User: The target is a colicin immunity protein from Gammaproteobacteria.

Target sequence: MDEQLFYEKIGQLLIDAGPSDAKKIIARAELFAEGDGGSYEFDYFNKAGDLNWFDPDGRAVGDLTELLVQLRSHFVMNGLCAGEKAWSGCVVTLDVENIKINIEFKYDN

Starting minibinder: MKKEEIEKEIEKIIEIAKKKAEELGTPNSIYYDKEARVVNLQVVFDGIRIPTKPMFFKETEKAEKKVLKDVKEFLKALEEYEKKIKKQ

Modelled complex:
Amino acid sequence: MDEQLFYEKIGQLLIDAGPSDAKKIIARAELFAEGDGGSYEFDYFNKAGDLNWFDPDGRAVGDLTELLVQLRSHFVMNGLCAGEKAWSGCVVTLDVENIKINIEFKYDN
Amino acid sequence: MKKEEIEKEIEKIIEIAKKKAEELGTPNSIYYDKEARVVNLQVVFDGIRIPTKPMFFKETEKAEKKVLKDVKEFLKALEEYEKKIKKQ
């Protein structure tokens, strides 16, 4: 799967799982090293510009974990990691209005 | 501890934490969705939002033990907050 397709699927998942009045969605992910889970913080900015947290459906959390684990495997398979270890987490920022997604990857020491 | 025992302990701790957050009157979203395999541990203390972590986990010993540890730490933090407000 091409990296762009991962981003499109993650973005659509967050739109579907997020509040209907969200203008910007932020998902902060930490993946388990074994790829057998993940933990998250979900926030959004509403149309008035207020920051709130939200509580996505559990199925969406599981689907997001699967997508991110697959993306991490893609990075490993293609030698895209910044160091000896794969990234441990990421911050996904989605601009809902402009349909722009940014993923900042985090590496542990 | 067997996998079934770990999952039962997670459920038990989540129920205790949910009840305590409700008694403290804190805004919260605390639950364990067994079908989705998600634990949600979100609470607000004194108007300060403390981001906590929805966690998805597969049926592996490592993942279940990690989640159990995290829910225990969450309950401990909630109990410490309760002590602080009762001292005032």
């Amino acid at each position: 799967m091409d990296e762009q397709l991962f981003y499109e699927k993650i973005g659509q998942l967050l739109i579907d799982a997020g509040p209907s009045d969200a203008k910007k969605i932020i998902a902060r992910a930490e993946l388990f090293a074994e790829g057998d889970g993940g933990s998250y913080e979900f926030d959004y900015f509403n149309k008035a510009g207020d920051l709130n947290w939200f509580d996505p459906d559990g199925r969406a959390v599981g689907d997001l974990t699967e997508l991110l684990v697959q993306l991490r495997s893609h990075f490993v398979m293609n030698g895209l990691c910044a160091g000896e270890k794969a990234w441990s987490g990421c911050v996904v920022t989605l601009d809902v209005e402009n349909i722009k997604i940014n993923i900042e990857f985090k590496y542990d020491n | 501890m067997k996998k079934e025992e770990i999952e039962k302990e997670i459920e038990k701790i989540i129920e205790i934490a949910k009840k305590k957050a409700e008694e403290l009157g804190t805004p919260n979203s605390i639950y364990y969705d067994k079908e989705a395999r998600v634990v949600n541990l979100q609470v607000v203390f004194d108007g300060i939002r403390i981001p906590t972590k929805p966690m998805f986990f597969k049926e592996t010993e490592k993942a279940e033990k990690k989640v159990l540890k995290d829910v225990k730490e969450f309950l401990k933090a909630l109990e410490e907050y309760e002590k602080k407000i009762k001292k005032q």

Reply: All structures and binding effects discussed here are predictions, not measurements.

User: The first binder mutant is p.Val44Glu + p.Pro54Val. Val44, on strand 2, grazes target Trp53; Pro54, on strand 4, pairs backbones with target Tyr40 and rests against Phe42. Is it tolerated without loss of affinity?

Reply: Yes, and predicted affinity even improves greatly, making this the baseline. Glu44 hydrogen-bonds to target Trp53, while Val54 keeps proline's contacts and adds target Val61. Valine probably suits a paired strand better, though either mutation could contribute.

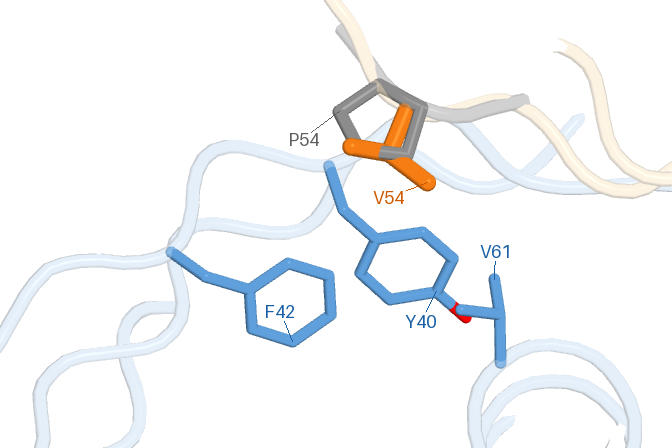
The p.Pro54Val site, with the old side chain gray, the new one orange, and target Tyr40, Phe42 and Val61 blue. Throughout, dashed lines are the polar contacts of just the one model drawn; some don't hold up in repeat predictions, and the text doesn't count them.

User: Binder Phe56 pairs backbones with target Gly38 and covers Val61, Gly62 and Thr65; binder Lys58, in a loop, pairs backbones with target Asp36. Is p.Phe56Gln + p.Lys58His a gain-of-binding variant?

Reply: No, it loses predicted binding. The backbone bonds survive, but Gln56 no longer touches target Thr65. A polar amide probably covers that helix less well than an aromatic ring.

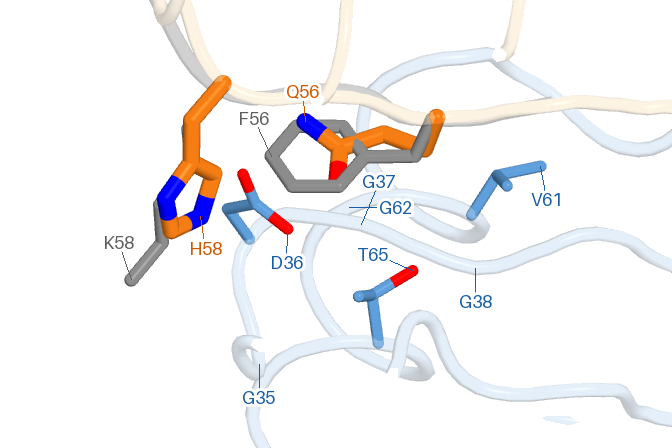
The p.Phe56Gln + p.Lys58His sites, with target Asp36, Gly38 and Thr65.

User: Any binding penalty from p.Glu35Arg + p.Lys58Asn? Binder loop residue Glu35 has no lasting target contact, while Lys58 lies against target Asp36.

Reply: Yes, a predicted penalty. Arg35 also finds no steady partner, and Asn58 keeps lysine's contacts, so the contacts leave this loss unexplained.

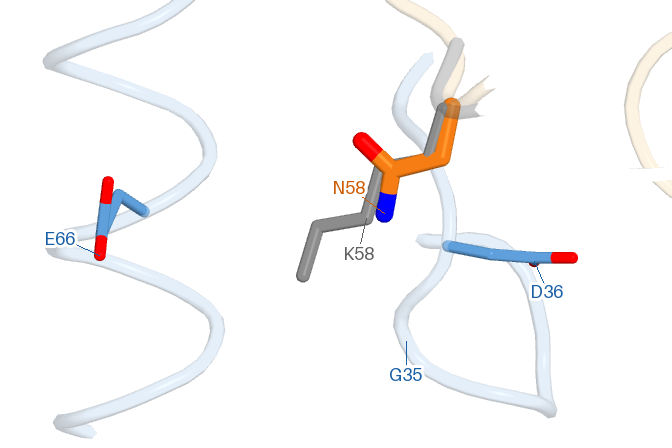
The p.Lys58Asn site, with target Gly35, Asp36 and Glu66.

User: Binder Gln42, on strand 2, meets target Trp53; binder Ala63, on helix 2, meets target Phe32 and Asp36. How does p.Gln42Arg + p.Ala63Val look for binding?

Reply: Poor; modelled binding deteriorates sharply. Both keep their partners, and Arg42 adds hydrogen bonds to the target backbone at Phe42 and Phe54. However, binder Thr60 loses its bond to target Asp36, and other packing loosens, perhaps because valine crowds that loop.

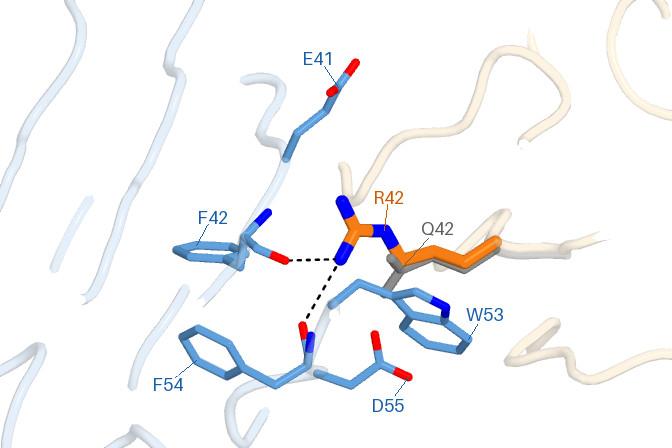
The p.Gln42Arg site, with target Phe42, Trp53 and Phe54.

User: Is p.Phe56Asp + p.Phe57His tolerated? Binder Phe56 covers the target helix, while its neighbor Phe57 only brushes target Phe32, Asp36 and Gly37.

Reply: No, much predicted affinity is lost. Asp56 leaves the helix and pairs with target Asp36 instead of Gly38, and His57 grazes target Asp36. Charge at a packing position plausibly displaces the strand.

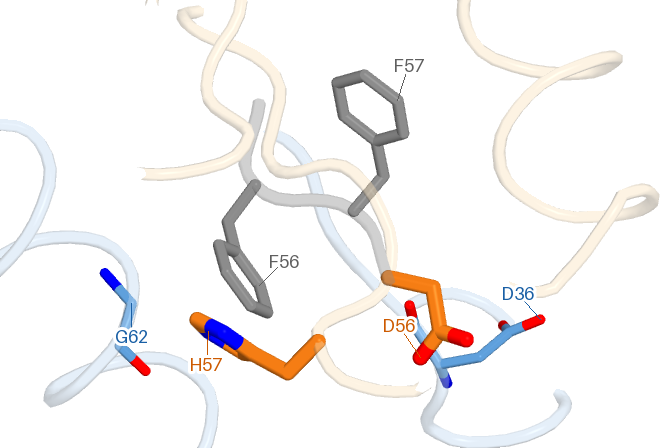
The p.Phe56Asp + p.Phe57His sites, with target Asp36 and Gly62 and the old binder overlaid on the new pose.

User: Binder Tyr31, on strand 1, skims target Asp55 and Pro56; binder Gln42 touches target Trp53. Should p.Tyr31Arg + p.Gln42Ile be considered a gain-of-binding variant?

Reply: Yes, it gains predicted binding and becomes the baseline. Arg31 forms a salt bridge with target Asp55, and Ile42 lies against target Trp53, although binder Phe56 loses target Val61. Charge pairing and nonpolar packing may both help.

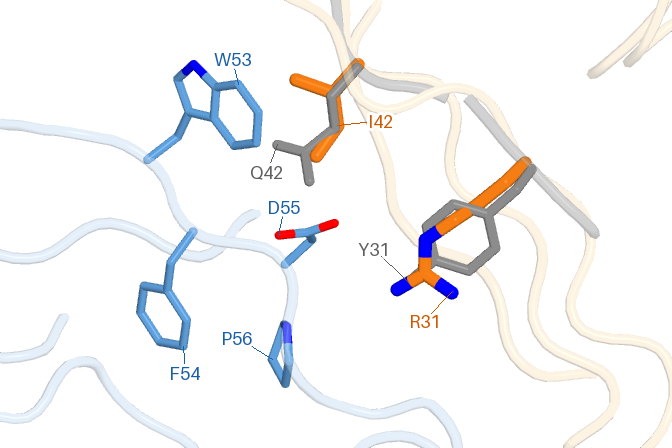
The p.Tyr31Arg + p.Gln42Ile sites, with target Trp53 and Asp55.

User: Any penalty from p.Asn28Leu + p.Ile42Gln? Both binder positions face target Trp53, though Asn28 hardly reaches it.

Reply: Yes, binding is predicted to weaken. Leu28 and Gln42 make similar contacts, but binder Arg49 leaves target Trp53. This suggests that the ring prefers isoleucine at 42, though Leu28 may share responsibility.

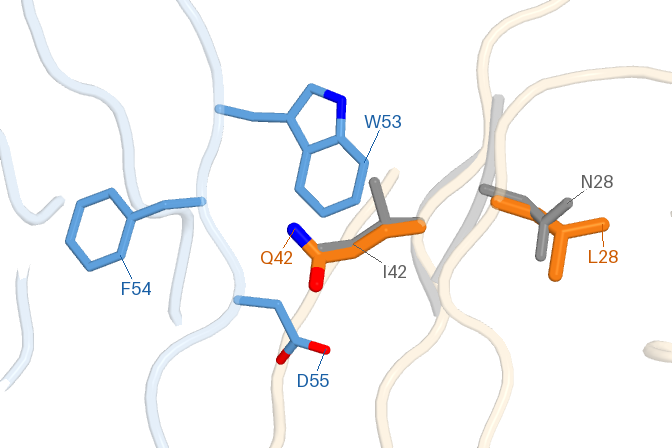
The p.Asn28Leu + p.Ile42Gln sites, with target Trp53, Phe54 and Asp55.

User: In a binder loop, Glu35 lacks a steady partner and Ala36 touches target Gly58. How does p.Glu35Lys + p.Ala36Asn look?

Reply: Unremarkable, with computed binding about unchanged, so the baseline stays. Lys35 remains free and Asn36 adds contact with target Arg59, while binder Asn40 loses its hydrogen bond to target Asp55. These effects may cancel.

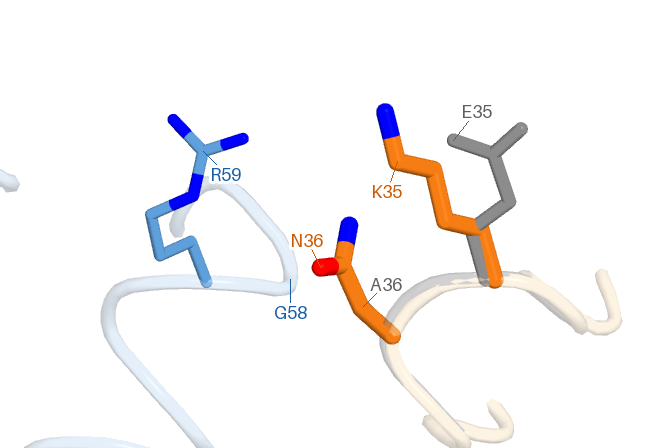
The p.Glu35Lys + p.Ala36Asn sites, with target Gly58 and Arg59.

User: Binder Val54 sits against target Phe42 and Val61, and binder Ala63 against target Phe32 and Asp36. Is p.Val54Glu + p.Ala63Ser tolerated?

Reply: No, predicted affinity drops. Ser63 retains alanine's contacts, but Glu54 loses target Phe42. A carboxylate probably suits this hydrophobic patch poorly.

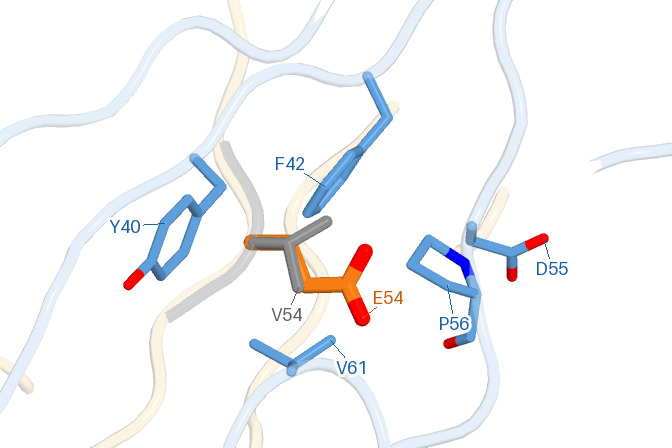
The p.Val54Glu site, with target Tyr40, Phe42 and Val61.

User: Does p.Arg31Tyr + p.Ala63Asp gain binding? Binder Arg31 bridges to target Asp55, and binder Ala63 adjoins target Phe32 and Asp36.

Reply: No, it is expected to lose binding. Asp63 hydrogen-bonds to the target backbone at Asp36 and Gly37, but Tyr31 cannot form the salt bridge, and binder Lys58 loses its backbone bond. Those losses, or placing an acid beside an acidic loop, could be responsible.

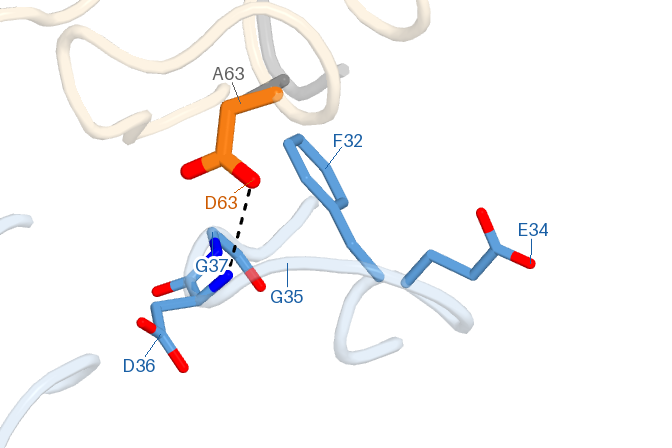
The p.Ala63Asp site, with target Phe32, Asp36 and Gly37.

User: Binder Glu44 hydrogen-bonds to target Trp53, and Lys62, on binder helix 2, forms a salt bridge with target Glu34. Any penalty from p.Glu44Gln + p.Lys62His?

Reply: None predicted, and no bonus either, so neither is kept. Gln44 preserves the hydrogen bond, suggesting that charge is unnecessary there. His62 still touches target Glu34 and trades the bridge for a hydrogen bond to target Asp36.

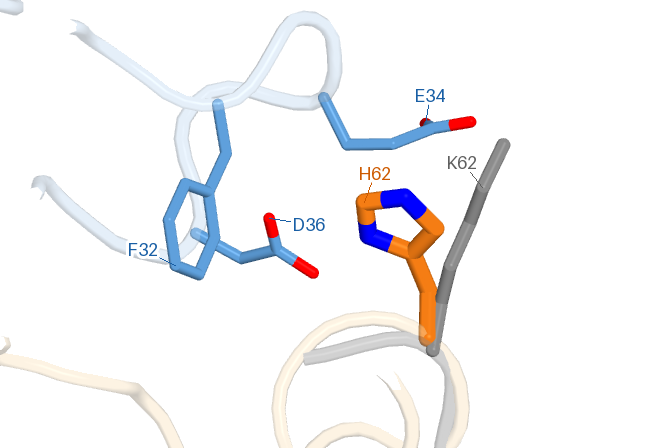
The p.Lys62His site, with target Phe32, Glu34 and Asp36.

User: How does p.Arg49Ile + p.Val67Trp look? Binder Arg49, on strand 3, bridges to target Asp43 and leans on Trp53, near the like-charged Arg28. Binder Val67 grazes target Phe32.

Reply: Poor; predicted binding falls steeply. Neither new residue holds a target contact. Losing arginine's interactions may matter, as may fitting a bulky tryptophan into helix 2.

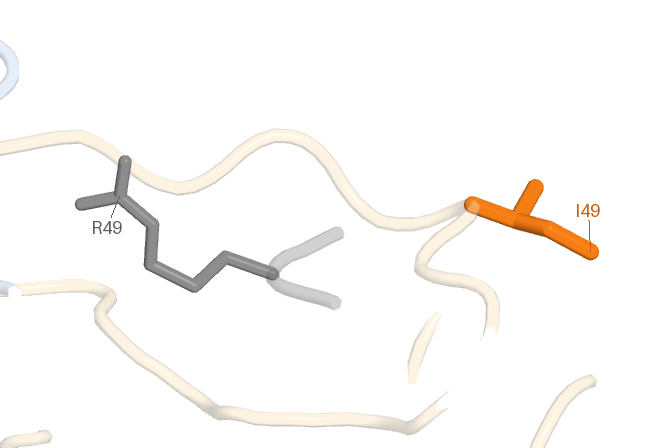
The p.Arg49Ile site, with the old binder overlaid on the new pose and no target residue near enough to draw.

User: Is p.Glu44Lys + p.Val54Glu tolerated? Binder Glu44 bonds to target Trp53, and binder Val54 contacts target Phe42 and Val61.

Reply: No, modelled affinity is lost. Lys44 touches target Trp53 without a hydrogen bond, Glu54 again misses target Phe42, and binder Arg49 loses target Asp43 and Trp53. This reinforces the suspicion that 54 should stay nonpolar.

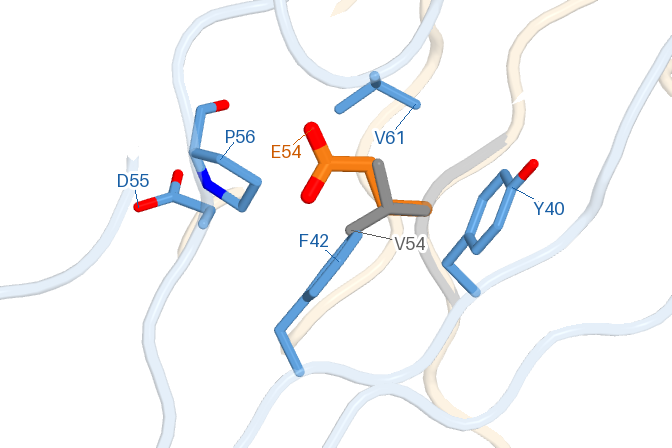
The p.Val54Glu site, with target Phe42, Asp55 and Val61.

User: Is p.Arg49Met + p.Val54Met a gain-of-binding variant? It replaces the binder's bridge to target Asp43 and its valine against target Phe42 and Val61.

Reply: No, the predicted effect is neutral, and the baseline stands. Met49 only skims target Trp53, while Met54 extends valine's contacts to target Asp55 and Pro56. Binder Arg31 and Asn40 lose their bonds to that aspartate. Broader packing may offset the polar losses.

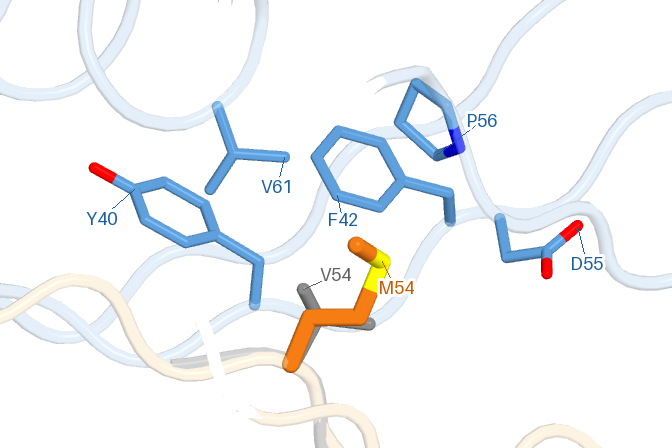
The p.Val54Met site, with target Phe42, Asp55, Pro56 and Val61.

User: Binder Ile42 touches target Trp53, and binder Val54 touches target Phe42 and Val61. Any penalty from the reversions p.Ile42Gln + p.Val54Pro?

Reply: Yes, a large predicted penalty. Gln42 still meets target Trp53; Pro54 contacts target Tyr40 and Phe42 but loses Val61. The earlier mutant restoring Gln42 suffers less, suggesting that proline adds to the damage.

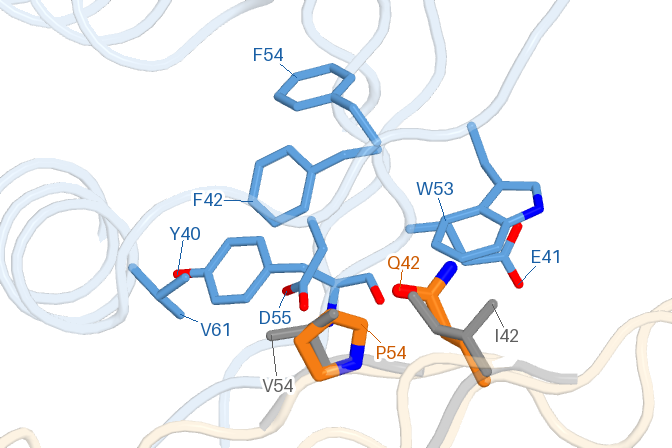
The p.Ile42Gln + p.Val54Pro sites, with target Tyr40, Phe42, Trp53 and Val61.

User: How does p.Phe56Thr + p.Lys58Asn look? Binder Phe56 covers target Gly62 and Thr65, and binder Lys58 meets target Asp36.

Reply: Poor; computed binding deteriorates greatly. Both backbone bonds persist, and Thr56 touches target Val61 and Thr65 but not Gly62. The other Asn58 mutant loses less, so removing the ring probably matters.

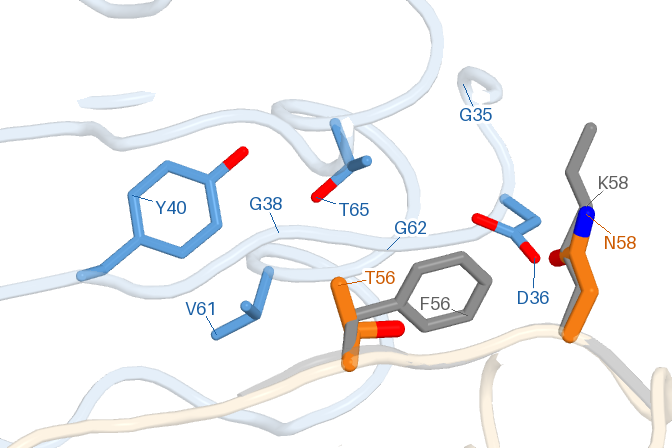
The p.Phe56Thr + p.Lys58Asn sites, with target Asp36, Val61, Gly62 and Thr65.

User: Binder Ser29, on strand 1, touches target Trp53 and hydrogen-bonds to Asp55; binder Val38, on strand 2, meets target Gly58 and Val61. Is p.Ser29Trp + p.Val38Met tolerated?

Reply: No, predicted affinity drops sharply. Trp29 keeps only target Trp53, and Met38 only target Gly58. These larger side chains probably fit poorly, and the serine hydrogen bond is gone.

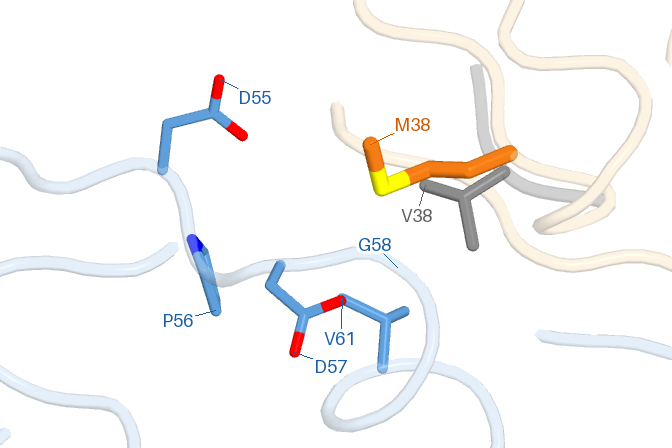
The p.Val38Met site, with target Asp55, Gly58 and Val61.

User: Does p.Val54Phe + p.Lys58Gly gain binding? Binder Val54 rests on target Phe42 and Val61, and binder Lys58 on target Asp36.

Reply: No, it loses heavily in the predictions. Phe54 adds contacts with target Tyr40, Asp55 and Pro56. Gly58 keeps its backbone bond, but both it and binder Ala63 lose packing against target Asp36. Crowding by the ring or a looser loop could explain the result.

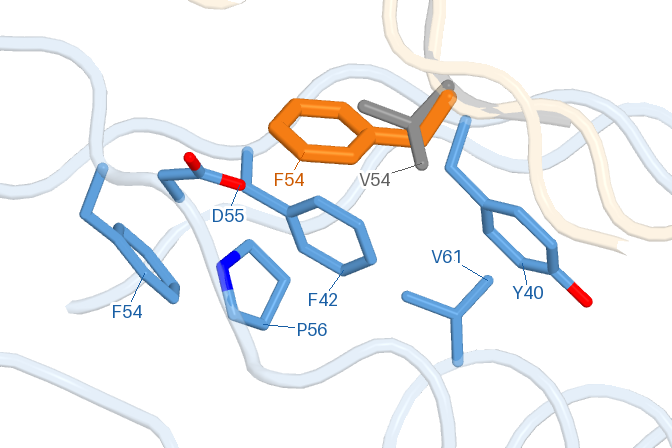
The p.Val54Phe site, with target Tyr40, Phe42, Pro56 and Val61.

User: Which design is best overall, and what does this target want from a binder?

Reply: The best carries p.Tyr31Arg + p.Gln42Ile + p.Val44Glu + p.Pro54Val. It is predicted to bind far better than the start, with a confidently modelled interface.

Final sequence: MKKEEIEKEIEKIIEIAKKKAEELGTPNSIRYDKEARVVNLIVEFDGIRIPTKVMFFKETEKAEKKVLKDVKEFLKALEEYEKKIKKQ

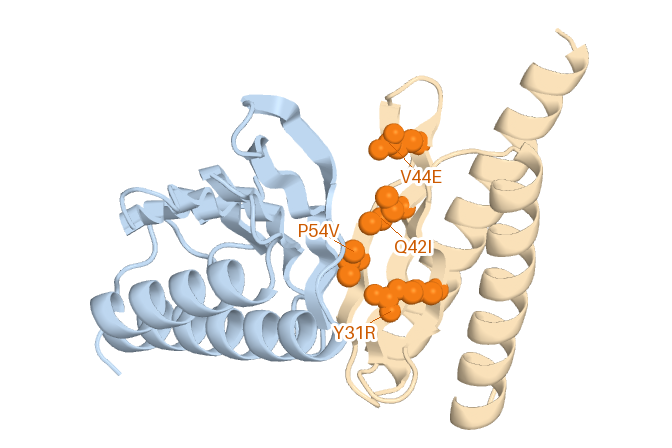
The final complex, with the target pale blue, the binder pale orange, and side chains that differ from the start as orange spheres.

Because the mutations come in pairs, preferences at single positions are inferences. The predictions favor backbone pairing from binder positions 54, 56 and 58 to target Tyr40, Gly38 and Asp36. Along that edge they favor valine at 54 against target Phe42 and Val61, with methionine a possible alternative, phenylalanine at 56 over the target helix, and lysine at 58.

Around target Trp53, they favor binder Ile42, a hydrogen-bonding glutamate or glutamine at 44, and Arg49, which also reaches target Asp43. Target Asp55 is best served by binder Ser29, Arg31 and Asn40, while compact binder Val38 and Ala63 suit the target's helix and acidic loop, respectively.

The predictions argue against acids at binder 54 or 56, proline at 54, removing the ring at 56, and extra bulk at 29, 38 or 63. Added contacts alone do not ensure better predicted binding, especially when existing ones are lost in exchange.